User: An arginine on a helix stands out at this site on the bacterial molybdopterin synthase sulfur carrier subunit. What does an antibody Fv need to bind there?

Target: MKLRVLLFAQCSDIVGSRKVDLDLPDGSTVQDLMDHFSAKYPPMKKLDRSIMLSVNQEYVEREQLLKDGDEVAVITPVSGG

Starting Fv: VH: QVQLQESGPGLVKPSETLSLTCTVSGFSVENEELHWVRQAPGKGLEWLGVILSENVALYNTPFTSRLTISVDTSKNQFSLKLSSVTAADTAVYYCARVDEETGYHWGQGTLVTVSS VL: EIVLTQSPDFQSVTPKEKVTITCRASQSVGDNLHWYQQKPDQSPKLLIKHASTLQSGIPSRFSGSGSGTDFTLTINSLEAEDAATYYCQQSEIYPLTFGQGTKLEIK

Modelled complex:
């Protein structure tokens, strides 16, 4: 399934983009998306506790199932900037 | 130079909607982290929320059902709407931009009184 | 939600003396703890970011220390202009939170 990922603050700096297109297996959860980013970009692991996630503008728990075409926002506070 | 200025009615009746605008200069509101903070008379600072992009905003828990923060890129403004106000919402309201190097750039603040 | 508790709530201080204000977080905020000064009828002003980084234009008599849950703002020789309310603020986790404030007055 295809997803659009919006990244903010330190997350966008780590990944090097504010937007990323991502393919995940059907039946993947929000946590699976986070695991993908943490594996590909190890510094993301240090932000895990601070990250909030939204799917299609609704804040969600990590166990929520993703659907094809979902827009996921990966949000962390600005650390002083 | 970065400047933020709050504007809106200084008096709002109970149960109505409090509406404020922050006009900014020295930066574009697009893709910036833009905050609202308030301070009741004689009290401490209370963070209300942040807008991160046109469709991504976070609100402090007590305000999730009453608060909307929005951005207008064409006017280089962002705004606050707080519905169903009571006397407890009387405060100085500050808009702010977070900058990694300088922290919050605060507006001047505007007092809003909720009274009959 | 991270609760920040400042101590003391209020202190009356003699000029030129050392002042210490503490901030304790209910859970770790790393170094994402910032100090603000607010004078009457003014917006808050950032003094210290990231626990210990003194901001440009802030007098060197101000310093900050700590990490995790216990933080301190120090004024090493109080001046009359330092009479204000001081707030700590954390940016580790949303919602962002402030301490309740510490009011300093000059004797």
């Amino acid at each position: 399934m295809k997803l659009r990922v919006l990244l903010f603050a330190q997350c966008s700096d780590i990944v090097g983009s504010r937007k990323v297109d991502l393919d995940l297996p059907d039946g993947s959860t929000v946590q699976d998306l986070m695991d993908h980013f943490s594996a590909k970009y190890p510094p993301m692991k240090k932000l895990d506790r601070s990250i909030m996630l939204s799917v299609n503008q609704e804040y969600v728990e990590r166990e929520q199932l993703l659907k094809d075409g979902d827009e996921v926002a990966v949000i962390t506070p600005v650390s002083g900037g | 130079q970065v400047q933020l200025q709050e504007s809106g009615p200084g008096l709002v009746k109970p149960s109505e909607t409090l509406s404020l605008t922050c006009t900014v200069s020295g930066f574009s509101v697009e893709n910036e982290e833009l905050h609202w903070v308030r301070q009741a008379p004689g009290k401490g600072l209370e963070w209300l929320g942040v807008i991160l992009s046109e469709n991504v905003a976070l609100y402090n828990t007590p305000f999730t059902s009453r608060l909307t923060i929005s951005v207008d890129t064409s006017k280089n403004q962002f705004s606050l709407k707080l519905s169903s106000v009571t006397a407890a919402d009387t405060a100085v309201y500050y808009c702010a931009r977070v900058d990694e190097e300088t922290g919050y750039h605060w507006g001047q603040g505007t007092l809003v009184t909720v009274s009959s | 939600e991270i609760v920040l508790t400042q101590s003391p709530d209020f202190q009356s201080v003699t000029p030129k003396e050392k002042v210490t204000i503490t901030c304790r977080a209910s859970q770790s905020v790393g170094d994402n703890l910032h100090w603000y000064q607010q004078k009457p009828d003014q917006s808050p002003k950032l003094l210290i970011k990231h626990a210990s980084t003194l901001q440009s234009g802030i007098p060197s008599r101000f310093s900050g220390s700590g990490s995790g849950t216990d933080f301190t703002l120090t004024i090493n020789s109080l001046e009359a202009e330092d009479a204000a309310t001081y707030y700590c603020q954390q940016s580790e986790i949303y919602p962002l939170t402030f301490g309740q404030g510490t009011k300093l007055e000059i004797k």

Model: That arginine, R49, faces the light chain, while the heavy chain covers the target's F8 and I75. All structures and changes in binding here are computed, not measured. Numbering is sequential along each chain; binder residues are labelled heavy or light, and the others are the target's.

User: Heavy S53 touches F8, and heavy N55 touches Q57. Is heavy S53W/N55T expected to bind worse?

Model: Yes, worse, so the start remains the baseline. Tryptophan reaches F8, R18 and K19, but threonine only grazes Q57. Heavy N31 loses R18 and heavy V56 loses F8, suggesting the bulky ring displaces its neighbours.

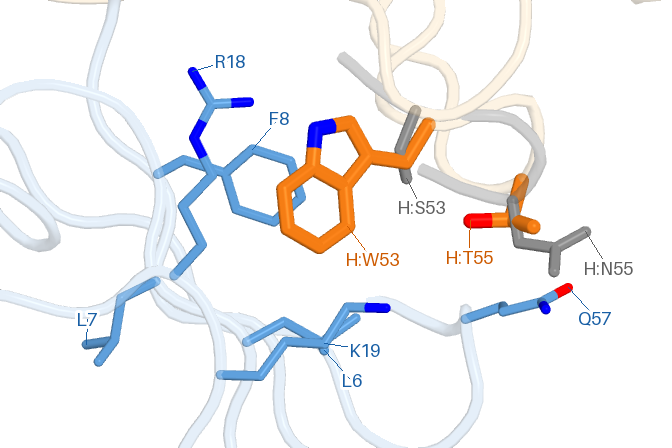
Heavy S53W/N55T near F8, R18 and Q57, with old side chains gray, new ones orange and target residues blue. Here and below, any dashes link polar atoms that lie close in one sampled model; the discussion ignores those that don't recur across predictions.

User: Heavy E54 has no stable contact, light S28 makes a backbone hydrogen bond to R49, and light E92 engages R49 and S50. Is heavy E54F with light S28N/E92D predicted to bind more strongly?

Model: Yes, and it becomes the baseline. Phenylalanine lies against L6, F8 and R18, plausibly burying nonpolar surface, though nearby heavy-chain contacts lapse. Asparagine keeps the backbone bond, and aspartate retains the R49 salt bridge while adding a hydrogen bond to S50. No substitution can be credited alone.

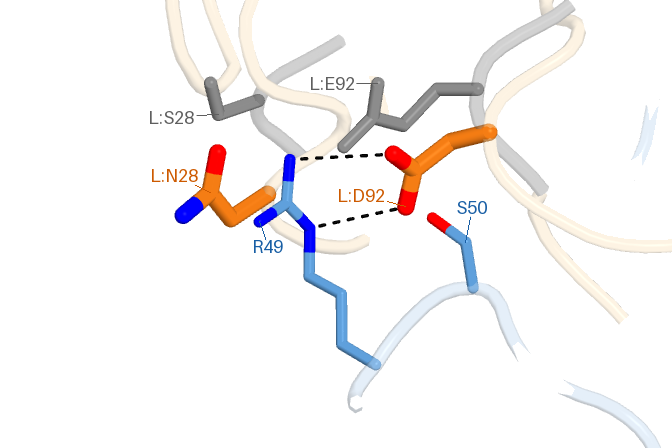
Light S28N/E92D beside R49 and S50.

User: Heavy S53 now hydrogen-bonds to R18, and light G30 skims R49. Weaker or stronger with heavy S53D and light G30D?

Model: Stronger in the prediction, and both carry forward. Heavy D53 touches F8 and forms a salt bridge with R18; light D30 forms one with R49. Complementing these positive charges probably explains the gain.

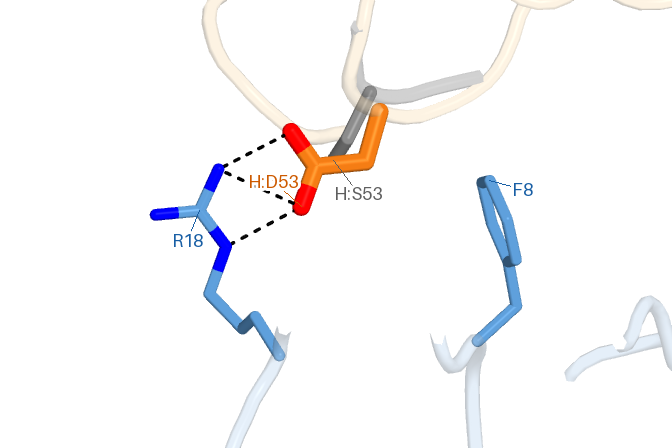
Heavy S53D beside F8 and R18.

User: Heavy L52 and D53 both touch F8, and the aspartate pairs with R18. Tighter or looser after heavy L52I/D53I?

Model: Much looser, as modelled, with no reliable pose. Isoleucine cannot form the salt bridge, and its branching near the backbone may strain the loop.

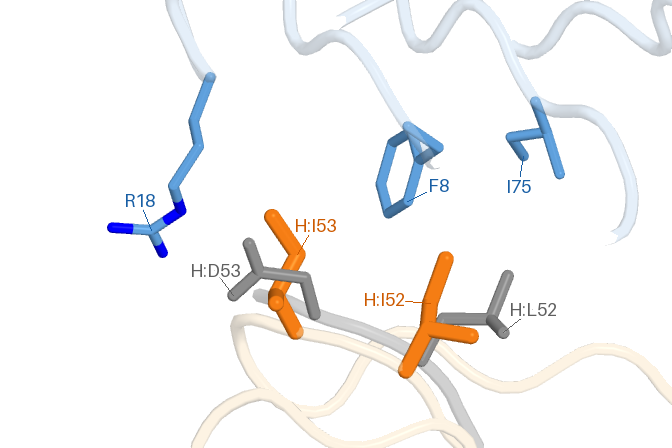
Heavy L52I/D53I overlaid on the baseline pose near F8 and R18.

User: I'm considering heavy F54E/Y104D with light N28S. Heavy F54 covers L6, F8, R18 and K19, heavy Y104 has no stable contact, and light N28 grazes R49. Better or worse?

Model: Predicted binding drops sharply. Serine makes a backbone bond to R49, but neither new acid finds a steady partner, and heavy D53 loses its salt bridge. Removing the aromatic cover is a likely cause.

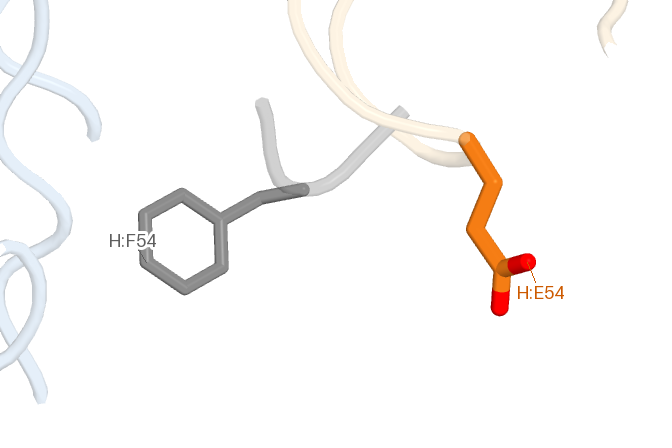
Heavy F54E, with the baseline overlaid on the candidate's pose.

User: Heavy E33 touches V78 and bonds to its backbone, heavy L58 meets M52 and Y59, and heavy Y104 has no partner. Will heavy E33H/L58K/Y104A bind worse?

Model: Yes, far worse by prediction, and no pose is trustworthy. A charge against nonpolar surface could be responsible, as could removing the glutamate.

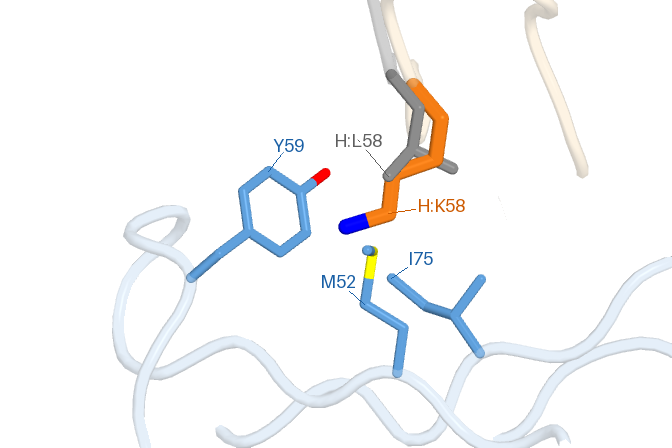
Heavy L58K overlaid on the baseline pose near M52 and Y59.

User: Heavy L58 meets M52 and Y59, light S91 hydrogen-bonds to S79 and G80, and light I93 touches S50. Is heavy L58F with light S91G/I93R predicted to bind more strongly?

Model: No, it appears comparable, and the baseline stays. Phenylalanine and arginine preserve their predecessors' contacts, while glycine only brushes the target's tail. The serine's bonds seem dispensable here.

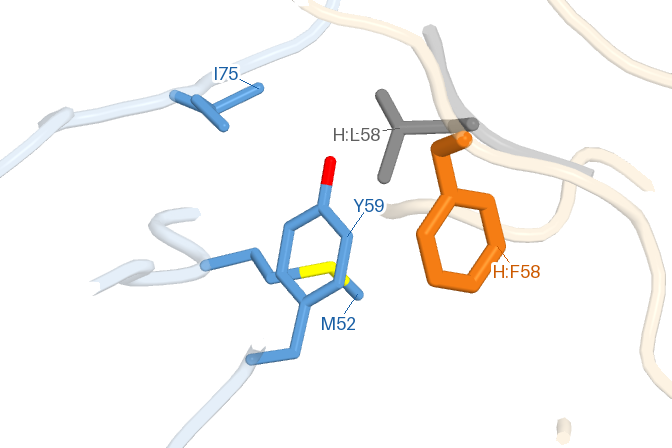
Heavy L58F beside M52, Y59 and I75.

User: Light H50 touches S79, and light Y94 rests on I75 and P77. Weaker or stronger with light H50N/Y94V?

Model: Much weaker, as computed. Asparagine has no steady contact, valine reaches only M52, and light L96 shifts from P77 to V78. Valine is probably too small to replace the ring, though losing histidine may contribute.

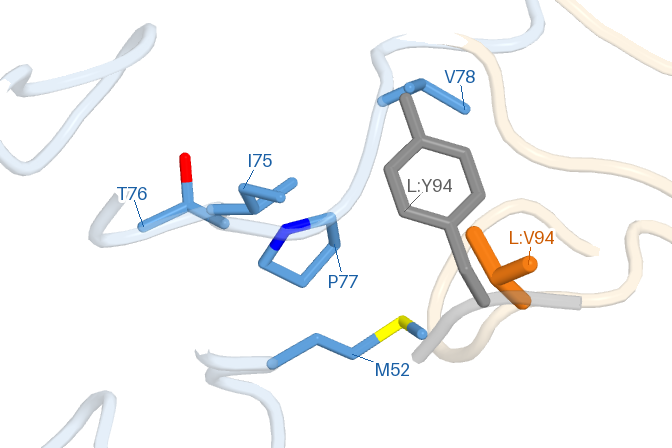
Light Y94V near M52, I75 and P77.

User: Light D30 and D92 pair with R49, and light L96 touches P77. Tighter or looser after light D30T/D92N/L96G?

Model: Far looser in the model. Asparagine keeps the bonds to S50, but both salt bridges and the leucine's packing vanish. Those hydrogen bonds apparently cannot compensate.

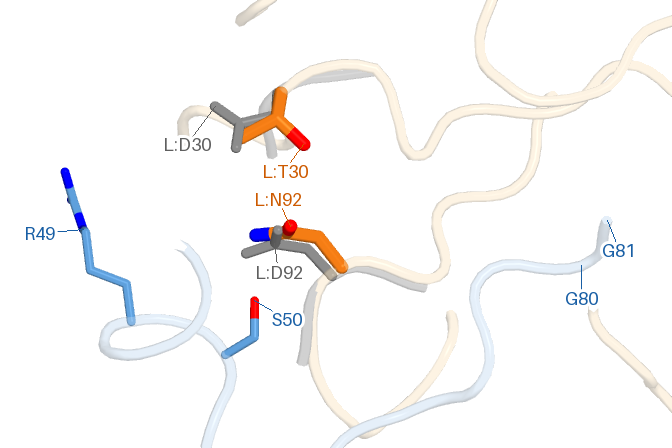
Light D30T/D92N near R49 and S50.

User: Heavy L58 meets M52 and Y59, light S91 bonds to S79 and G80, and light I93 touches S50. If I order heavy L58I with light S91R/I93Q, should I expect better or worse?

Model: Much better predicted binding, making this the baseline. Glutamine contacts R49 and S50, and light N32 gains V78 as heavy E33 loses it. Isoleucine only grazes M52, Y59 and I75, and arginine skims P77 and V78. These contacts don't explain so large a gain.

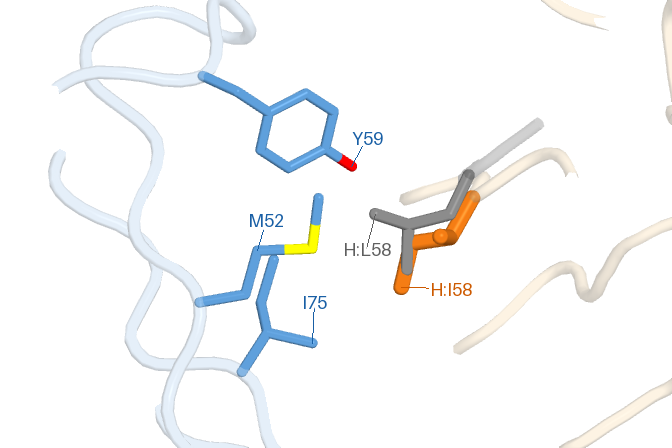
Heavy L58I beside M52, Y59 and I75.

User: Heavy D53 pairs with R18, heavy F54 covers L6, F8 and R18, and light D92 holds R49 and S50. Will heavy D53W/F54Q with light D92V bind worse?

Model: Yes, predicted binding falls steeply. Tryptophan spreads over L6, F8, R18 and K19, but glutamine touches only L6 and valine hardly engages. The added bulk seemingly cannot repay two lost salt bridges and the phenylalanine.

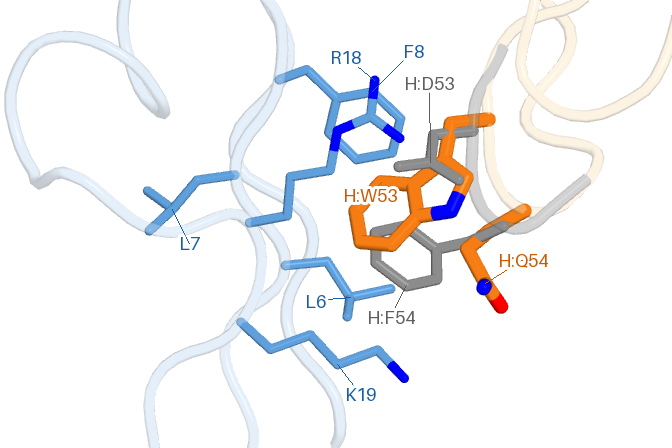
Heavy D53W/F54Q near L6, F8 and R18.

User: Light D92 holds R49 and S50, and light Y94 covers M52, I75 and P77. Is light D92F/Y94F predicted to bind more strongly?

Model: No, about equally, so the baseline stands. Light F92 lies against R49, S50 and V78, and light F94 against I75, T76 and P77. Packing may offset the lost salt bridge, and the tyrosine hydroxyl looks optional.

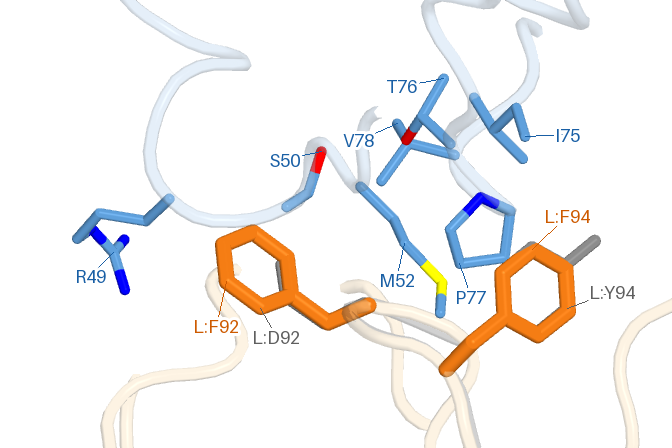
Light D92F/Y94F near R49, I75 and P77.

User: Light R91 skims P77 and V78, while light Y94 covers M52, I75 and P77. Weaker or stronger with light R91S/Y94F?

Model: Weaker, by prediction, although serine bonds to the S79 backbone and phenylalanine keeps the tyrosine's partners. Since the previous candidate tolerates light Y94F, suspicion falls on losing arginine, for reasons the contacts don't reveal.

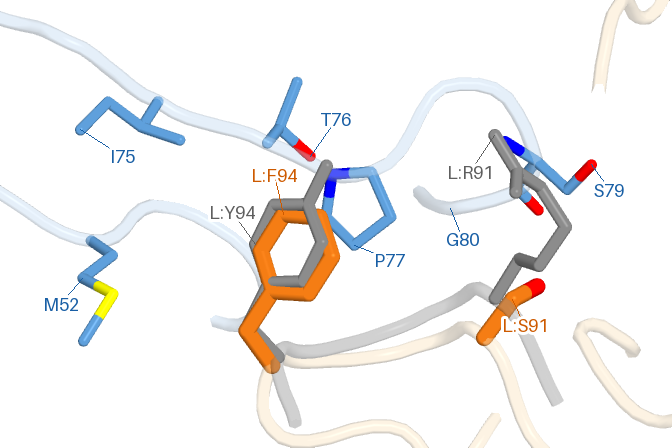
Light R91S/Y94F near I75, P77 and S79.

User: Heavy L52 touches F8, and light D30 and D92 pair with R49. Tighter or looser after heavy L52R with light D30Q/D92F?

Model: Much looser, as modelled. Arginine keeps F8 and bonds to the T76 backbone, glutamine grazes K46, and phenylalanine meets R49 and S50. Removing both of R49's acidic partners may be costly, as may placing a charge beside F8.

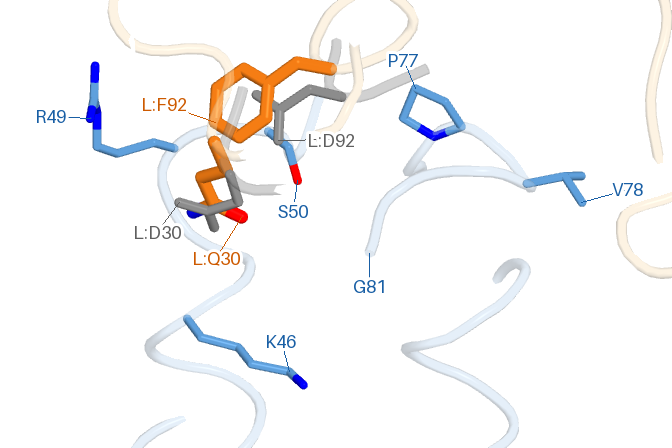
Light D30Q/D92F near K46, R49 and S50.

User: I'm weighing heavy F54E with light Y94T. The heavy-chain ring covers L6, F8 and R18, and the light-chain ring M52, I75 and P77. Better or worse?

Model: Far worse in the prediction, with no dependable pose. Swapping both rings for polar side chains presumably leaves two hydrophobic patches poorly covered.

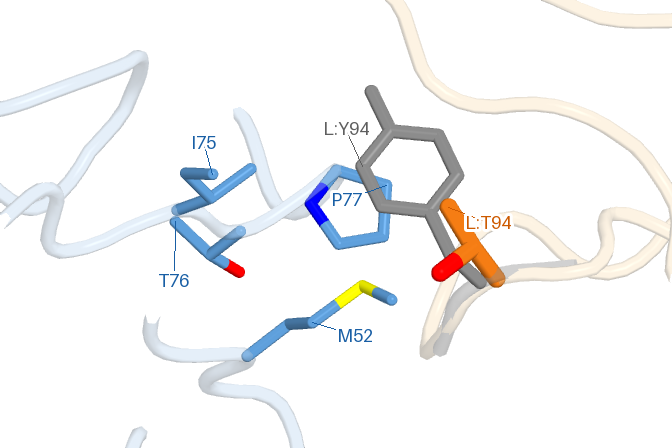
Light Y94T overlaid on the baseline pose near M52, I75 and P77.

User: Light N32 touches V78, light H50 touches G81, and light Q93 meets R49 and S50. Will light N32Y/H50L/Q93W bind worse?

Model: Yes, computed binding is far worse. Tyrosine keeps V78, leucine nearly loses G81, and tryptophan adds I51 and M52. The contacts offer no clear explanation.

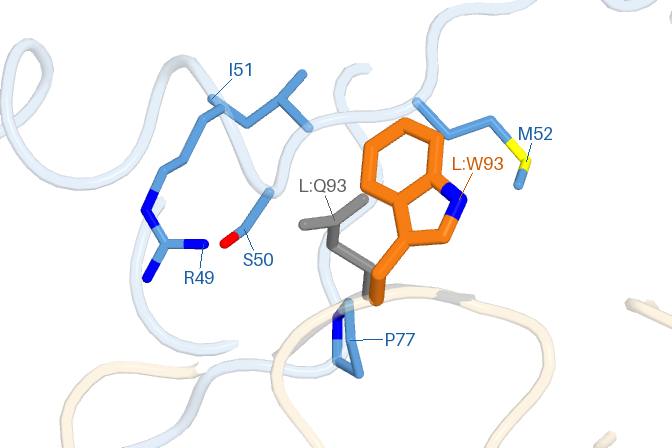
Light Q93W near R49, S50, I51 and M52.

User: Heavy L52 touches F8, heavy I58 grazes M52, Y59 and I75, and light D92 holds R49 and S50. Is heavy L52I/I58E with light D92I predicted to bind more strongly?

Model: No, much more weakly, and its pose is uncertain. An acid facing nonpolar surface and a missing salt bridge are plausible causes, as is the altered shape beside F8.

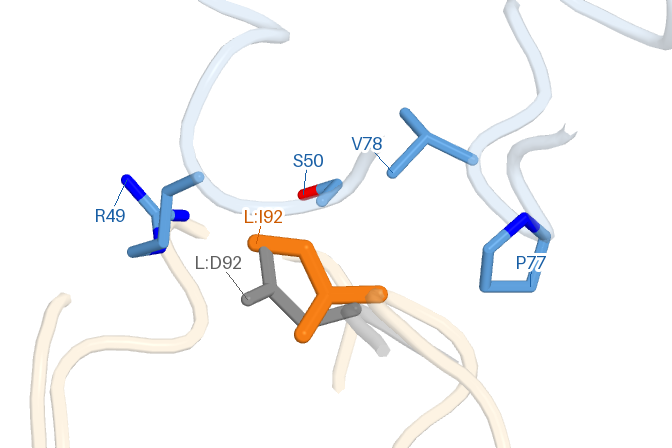
Light D92I overlaid on the baseline pose near R49 and S50.

User: Which candidate comes out best?

Model: The one carrying heavy S53D/E54F/L58I and light S28N/G30D/S91R/E92D/I93Q. It is predicted to bind far better than the start, with a confidently modelled interface.

Final Fv: VH: QVQLQESGPGLVKPSETLSLTCTVSGFSVENEELHWVRQAPGKGLEWLGVILDFNVAIYNTPFTSRLTISVDTSKNQFSLKLSSVTAADTAVYYCARVDEETGYHWGQGTLVTVSS VL: EIVLTQSPDFQSVTPKEKVTITCRASQNVDDNLHWYQQKPDQSPKLLIKHASTLQSGIPSRFSGSGSGTDFTLTINSLEAEDAATYYCQQRDQYPLTFGQGTKLEIK

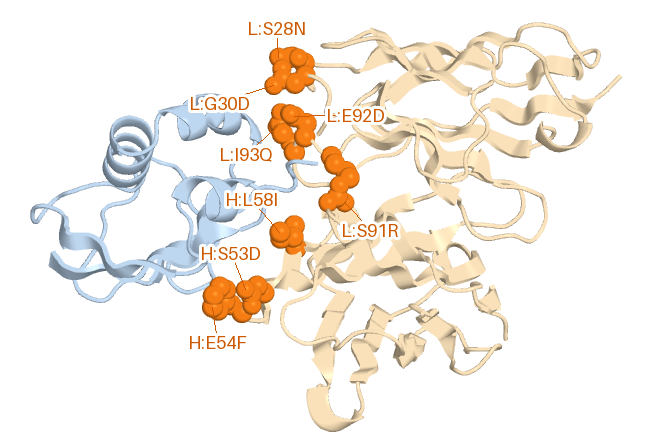
The final complex, target pale blue and binder pale orange, with substituted side chains as orange spheres.

User: What does this target want from a binder?

Model: The predictions favor acids facing its arginines: heavy D53 for R18, and light D30 and D92 for R49. Light 92 tolerates phenylalanine in a candidate that retains light D30. They also favor aromatic rings at heavy 54, over L6 and F8, and light 94, over I75 and P77, supported by leucines at heavy 52 and light 96. Heavy I58 with light R91 and Q93 is favored as a set.

They argue against removing both acids at R49, replacing those rings with small or polar side chains, or putting a charge at heavy 58 or a large hydrophobe at heavy 53. Every candidate combines substitutions, so each single-position preference is an inference.